The target is the ribosome maturation factor RimP N-terminal domain-containing protein from Mycoplasmatota.

Target sequence: MNWENLLKKEFGEIILETKKINENGMIILDVKINSHDSKIVEKYTYLINNFIDRKVNTNLDFDYLSVSSAGLKIDYKIDELDKLINEYVEIYLNKSLNKKDLFIGQLLQNEENSILLKWNDKGQFKKQVITKDLISKIKKHIKI

Starting minibinder: MTEEEQEIVSRLRRILQILILEAQREVARSGSREAREALAHLKELLAQIPAMAQGVVPRRRRRR

Computed backbone of the complex, before any changes:
């Protein structure tokens, strides 16, 4: 049965990817949806499960339904910095600035050729201007 | 956590949730202390793993 087509037809674009996977002999219908909100993921877990129950008389081609968010966007490009204003970011440098090649802090401003970052230097908050030509990589800072 | 690390955590959480569901079925079937202790251990393991938005549901089985 083509579950991806059925789920996309019923639930639309929130369905990002659907595939069957084998985990230790257990066949799982793995559905990734376009939401990071746990209440929405829970809601769609129940909605999708109910849809499968209504559609399936004798279909036993998987043992478990798994519904999960797609991964969080972590890697950002220079032209996406406006999306990160006031967020915590990791700014990697291609050349050291003040003996540091990585700054982690809150993005305060995104200017044409530079950014302004508030970061914690050994318990003291400092503001650092970083020119964009020094930036090699940008990540959203996700605290575990 | 990197996008690759998120995928690994997601897979681990999925596997543990399935094992918990199987342990719950075994507790319901047998009622054994051994099954209850296994269930509690699996729940403790899952609690130690970073939370992610994920739901896992068994298919209905009436003859197993």
């Amino acid at each position: 049965m083509n579950w991806e087509n059925l789920l996309k037809k019923e639930f639309g674009e929130i369905i990002l990817e659907t595939k069957k996977i084998n985990e230790n002999g257990m066949i799982i219908l793995d559905v990734k949806i376009n939401s990071h909100d746990s209440k929405i993921v829970e809601k769609y877990t129940y909605l999708i499960n109910n849809f499968i129950d209504r559609k399936v008389n004798t279909n036993l081609d998987f043992d478990y339904l798994s519904v999960s968010s797609a991964g969080l966007k972590i890697d950002y490009k220079i032209d996406e910095l406006d999306k990160l204003i006031n967020e915590y970011v990791e700014i990697y440098l291609n050349k050291s600035l003040n003996k540091k090649d990585l700054f982690i802090g809150q993005l305060l401003q995104n200017e044409e050729n530079s950014i302004l970052l508030k970061w914690n230097d050994k318990g003291q908050f400092k503001k650092q201007v970083i020119t964009k030509d020094l930036i090699s990589k940008i990540k959203k800072h996700i605290k575990i | 956590m990197t996008e690759e690390e998120q995928e690994i955590v997601s897979r681990l959480r999925r596997i543990l949730q399935i094992l918990i569901l199987e342990a719950q079925r075994e507790v319901a079937r047998s009622g054994s202390r051994e099954a209850r202790e296994a269930l509690a251990h699996l729940k403790e393991l899952l609690a130690q793993i970073p939370a992610m938005a994920q739901g896992v549901v068994p298919r209905r089985r009436r003859r197993r």

All structures and binding outcomes here are computed predictions, not laboratory measurements.

## Variant 1

Does Pro58Leu + Arg60Lys in the binder leave predicted binding unchanged?

Result: No, it goes up, and this becomes the working design. Pro58, in the binder's strand, lay against the target's Tyr64. Leu58 packs against target Thr45, Tyr46 and Asn49 and pairs backbones with Leu65, probably helped by the amide hydrogen that proline lacks. Where Arg60 only grazed target Asp53, Lys60 forms a salt bridge with it, hydrogen-bonds to Asn49 and the Asp63 backbone, and lies along Leu60, Phe62, Tyr64 and Leu65.

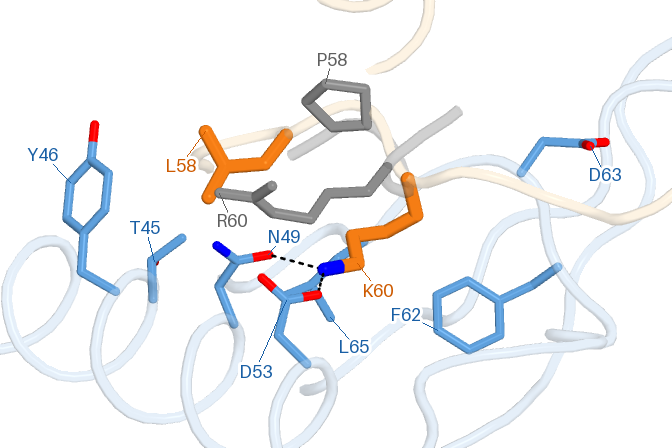
Pro58Leu + Arg60Lys near target Tyr46, Asn49, Asp53 and Leu65, with old side chains gray, new ones orange and target residues blue. In every panel, a dashed line is a polar contact in that particular model; the text goes by what most predictions agree on, which may be fewer bonds.

## Variant 2

Is binding expected to get better or worse with Gln6Arg + Leu58Pro?

Result: Much worse, most likely. In the binder's first helix, Arg6 touches target Gly71 but loses glutamine's hydrogen bond to the Leu72 backbone. Pro58 gives up leucine's packing, the pose shifts, and binder Val57 takes over pairing with target Leu65.

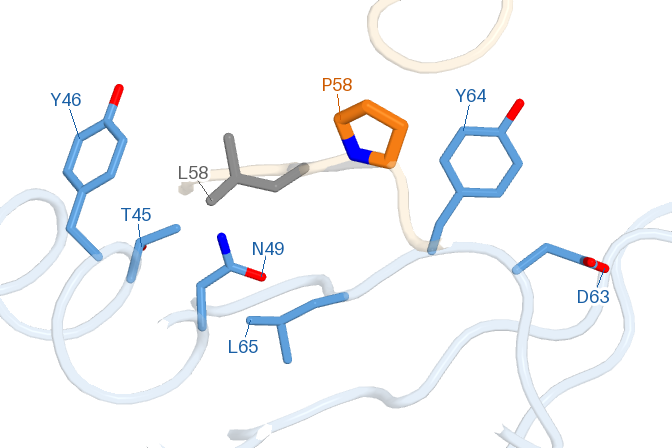
Leu58Pro beside target Thr45, Tyr46, Tyr64 and Leu65.

## Variant 3

Is Arg14Thr + Leu21Lys predicted to be affinity-enhancing, affinity-reducing or neutral?

Result: Strongly affinity-reducing. Thr14 reaches target Ile28 and Ser66 but cannot replace arginine's salt bridge to Glu23. Further along the helix, Lys21 abandons leucine's hydrophobic contact with target Tyr64. Either loss could explain why the pose moves.

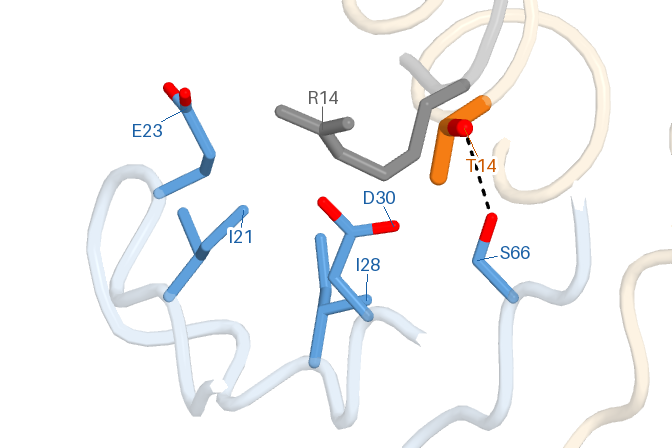
Arg14Thr beside target Glu23, Ile28 and Ser66.

## Variant 4

Does Gln6Asp + Lys60Glu leave modelled binding unchanged?

Result: No, it goes down. The shorter Asp6 loses the hydrogen bond to target Leu72. Glu60 only brushes target Leu60 and keeps none of lysine's contacts otherwise, plausibly because Asp53 repels its negative charge.

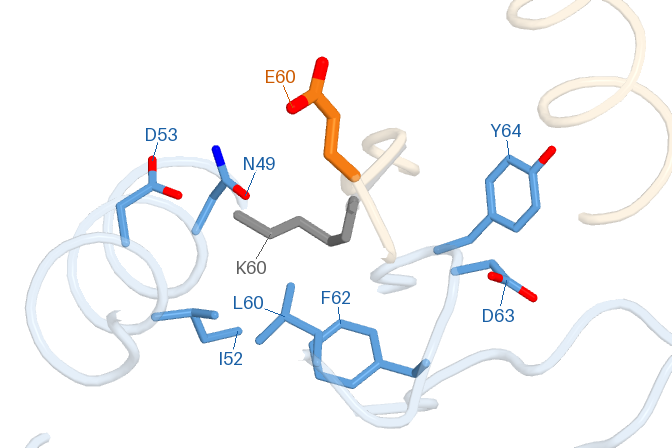
Lys60Glu near target Asn49, Asp53 and Leu60.

## Variant 5

Does predicted binding improve or worsen with Arg11Leu + Lys60Arg?

Result: It worsens sharply. Leu11, in the helix, forfeits arginine's salt bridge to target Glu23. Arg60 retains lysine's contacts, so position 11 is the likelier cause. Since Arg60 made little contact in the starting design, Leu58 may be what positions either basic residue.

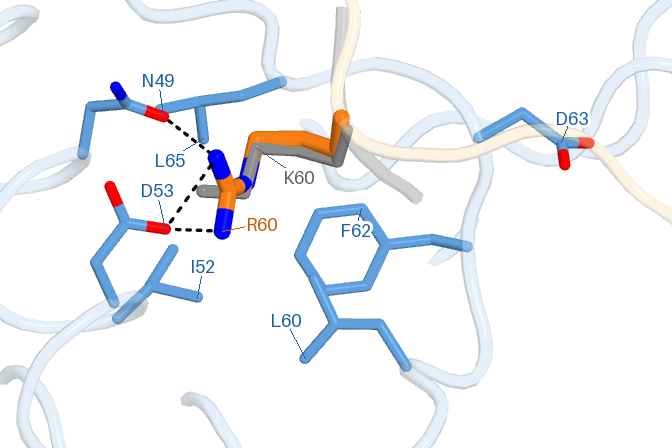
Lys60Arg among target Asn49, Asp53, Phe62 and Leu65.

## Variant 6

How does the prediction classify Met52Tyr + Leu58Pro: affinity-enhancing, affinity-reducing or neutral?

Result: Strongly affinity-reducing, with no reliable placement of the binder from which to read contacts. Met52, in a loop, had no lasting hold on the target, whereas Leu58 supplied packing and strand pairing, which makes proline the likelier cause.

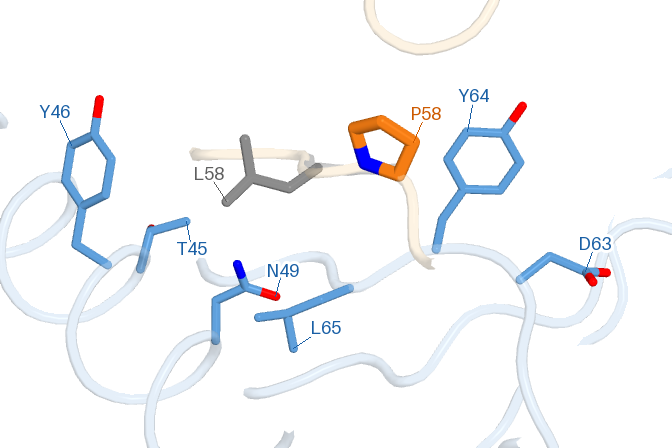
Leu58Pro near target Tyr46, Asn49 and Leu65.

## Variant 7

Is binding predicted to stay the same with Gln54Asn + Leu58Pro?

Result: No, it falls steeply. Gln54, just before the strand, hydrogen-bonded to the backbones of target His36, Ser38 and Ser69; the shorter Asn54 merely rests on Ser68. Pro58 returns to target Tyr64, and binder Lys60 lets go of target Asn49 and Asp53, again suggesting that it depends on Leu58.

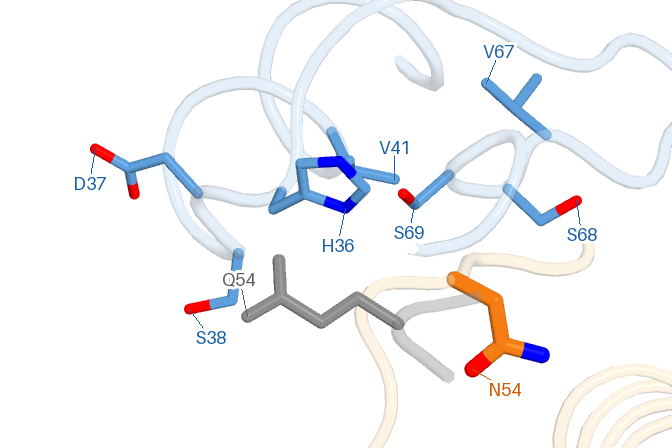
Gln54Asn near target His36, Ser38, Ser68 and Ser69.

## Variant 8

Should we expect better or worse binding with Ala53Val + Arg62Asn?

Result: Better, most likely, and both substitutions join the working design. The contacts do not explain why. Neither alanine nor valine at loop position 53 holds the target steadily, and Asn62 in the tail loses arginine's salt bridge to target Asp63. Binder Val56 does gain a contact with target Glu42.

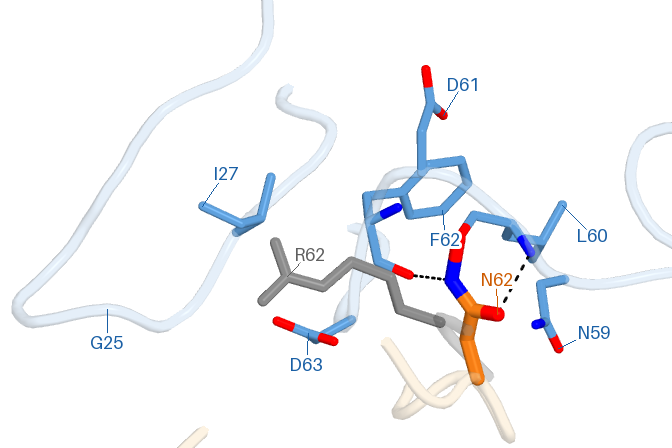
Arg62Asn near target Asp61, Phe62 and Asp63.

## Variant 9

Classify the predicted effect of Glu3Asn + Lys60Tyr as affinity-enhancing, affinity-reducing or neutral.

Result: Strongly affinity-reducing, and the model finds no dependable pose. Glu3, at the start of the helix, had hydrogen-bonded to the backbones of target Ile74 and Asp75. Tyrosine lacks the charge that Lys60 offered target Asp53, though either substitution could be responsible.

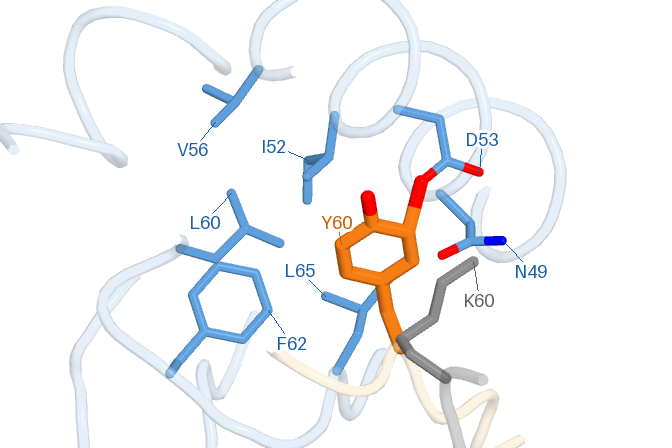
Lys60Tyr near target Asn49, Asp53 and Phe62.

## Variant 10

Does Gln6Asn + Arg64Lys leave computed binding unchanged?

Result: No, it goes down. Asn6 keeps the hydrogen bond to target Leu72 but no longer packs against it, and binder Glu3 loses its bonds to the target backbone. The terminal residue barely engages the target as arginine or lysine, so glutamine's extra reach may be what matters.

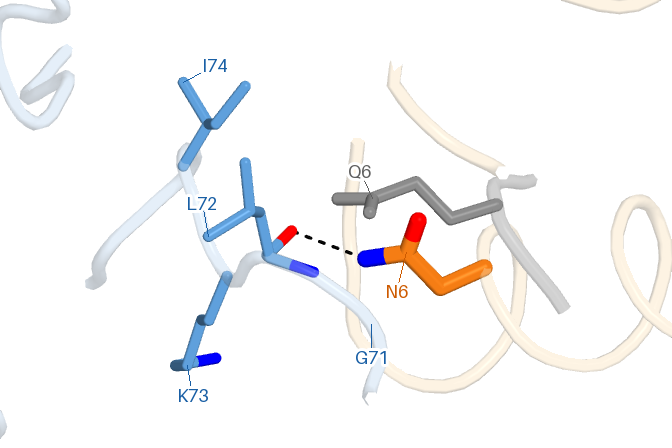
Gln6Asn beside target Gly71, Leu72 and Ile74.

## Variant 11

Is binding predicted to get better or worse with Val57Tyr + Lys60His?

Result: Much worse. Val57 sat against target Tyr64 and Ser66, while the bulkier tyrosine makes only glancing contact. His60, shorter and mostly uncharged, loses the bonds to target Asn49 and Asp53. The strand also loosens, with binder Val56 no longer paired to target Val67.

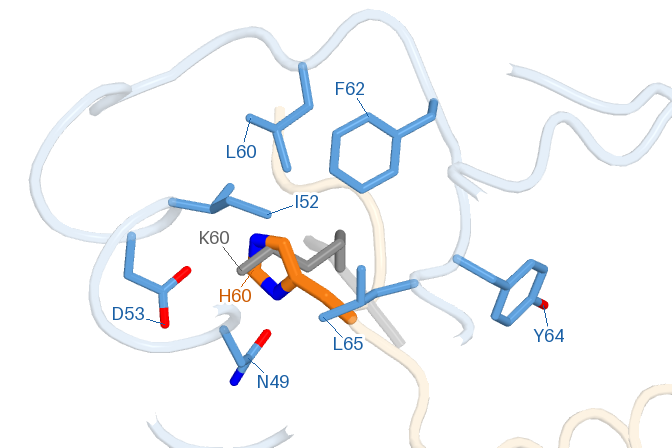
Lys60His near target Asn49, Asp53 and Tyr64.

## Variant 12

Is Arg14Lys + Arg59Lys expected to enhance affinity, reduce it or be neutral?

Result: Affinity-reducing. Arg14 bridged target Glu23 and Asp30 and packed against Ile28; Lys14 keeps Asp30 but loses the other two. In the strand, Lys59 stays on target Tyr64 and adds a hydrogen bond, so the cost probably comes from losing the broad guanidinium group at 14.

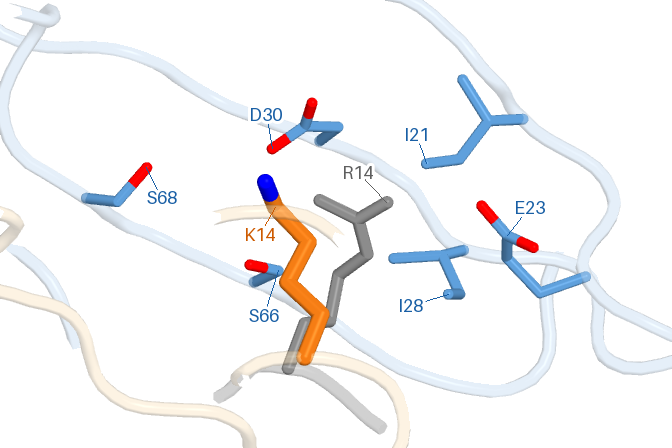
Arg14Lys beside target Glu23, Ile28 and Asp30.

## Variant 13

Does Met1Gln + Arg64Thr leave predicted binding where it was?

Result: No, it goes down, for reasons the contacts do not reveal. Gln1 packs against target Ile74 and Ile144, where methionine only skimmed Ile74. At the other terminus, neither Arg64 nor Thr64 makes lasting contact.

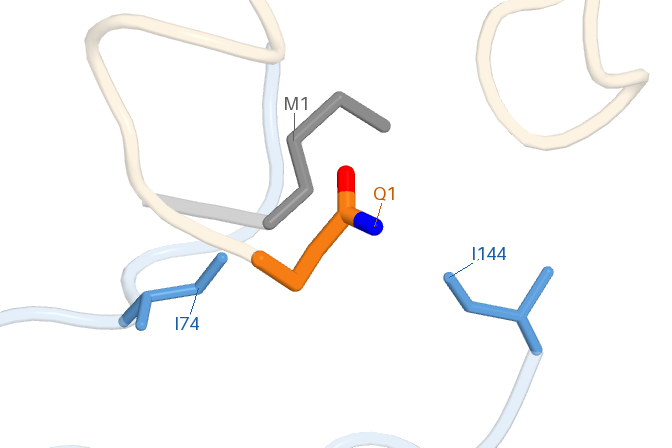
Met1Gln beside target Ile74 and Ile144.

## Variant 14

Does modelled binding get better or worse with Gln6Phe + Gly55Thr?

Result: Far worse. Phe6 lies against target Ala70 and Gly71, but its ring cannot replace the hydrogen bond to Leu72, and binder Glu3 loses its bonds to the target backbone. At the start of the strand, Thr55 firms up glycine's light contact with target Ser68, though it may restrict the backbone.

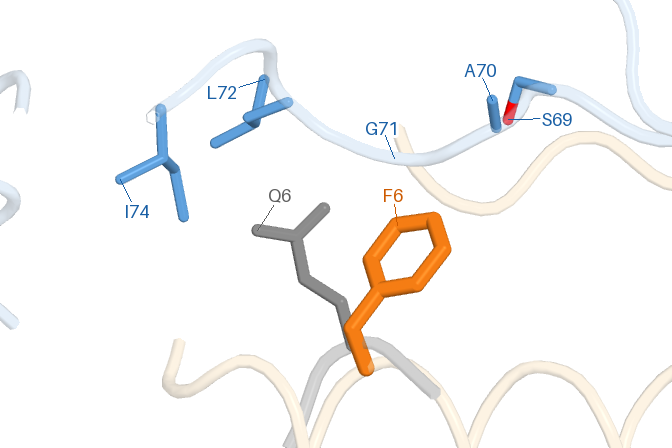
Gln6Phe beside target Ala70, Gly71 and Leu72.

## Variant 15

Classify Val56Asn + Arg63Tyr by predicted effect: affinity-enhancing, affinity-reducing or neutral.

Result: Affinity-enhancing, and the working design takes both. Asn56 gives up valine's contact with target Glu42, keeps the pairing with Val67 and adds a hydrogen bond to Thr45. Tail position 63 stays clear of the target, so an amide suiting threonine's hydroxyl is a plausible, though unisolated, explanation.

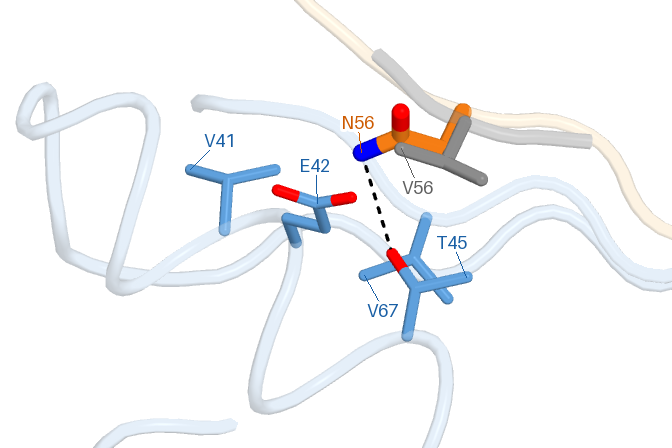
Val56Asn beside target Glu42, Thr45 and Val67.

## Variant 16

Does Arg11His + Leu21Met leave expected binding unchanged?

Result: No, it drops sharply. His11 offers target Glu23 a hydrogen bond in place of a salt bridge, and binder Arg14 loses its own bridge to that glutamate. Met21 still packs against target Tyr64, pointing to position 11 as the likelier cause.

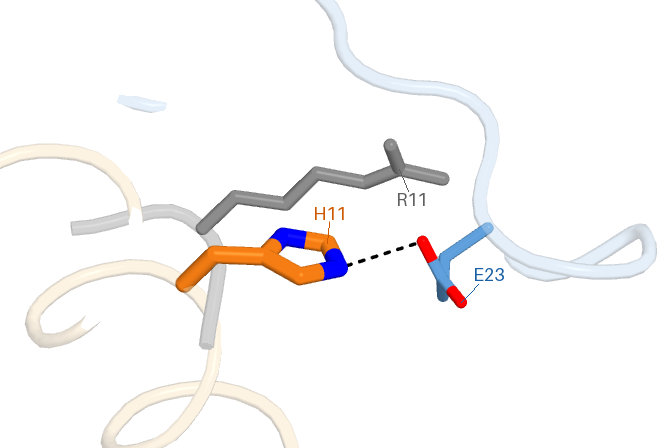
Arg11His beside target Glu23.

## What this target wants

The best design overall is variant 15, carrying Ala53Val + Val56Asn + Pro58Leu + Arg60Lys + Arg62Asn + Arg63Tyr. It is predicted to bind far better than the starting design, with a confidently modelled interface.

Final sequence: MTEEEQEIVSRLRRILQILILEAQREVARSGSREAREALAHLKELLAQIPAMVQGNVLRKRNYR

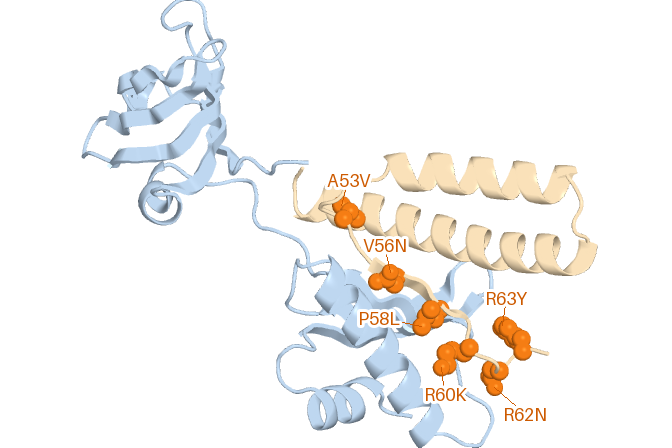
The final complex, with the target pale blue, the binder pale orange and side chains that differ from the start as orange spheres.

The predictions favor a helix and a strand working together, although paired substitutions leave each position's role an inference. On the binder's helix, they favor Gln6 reaching the target's Leu72 backbone, Arg11 and Arg14 meeting the acidic Glu23 and Asp30, and hydrophobic Ile18 and Leu21 against Tyr64.

Along the binder's strand and its flanks, they favor Gln54 bonding to the target backbone, polar Asn56 beside Thr45, compact Val57 over Tyr64 and Ser66, and Leu58 packing against Tyr46 while pairing with Leu65. Position 60 suits a long, positive side chain that reaches target Asp53.

They argue against proline at 58, acidic or aromatic residues at 60, replacing Gln6 or the arginines at 11 and 14, and possibly bulk at 55 or 57.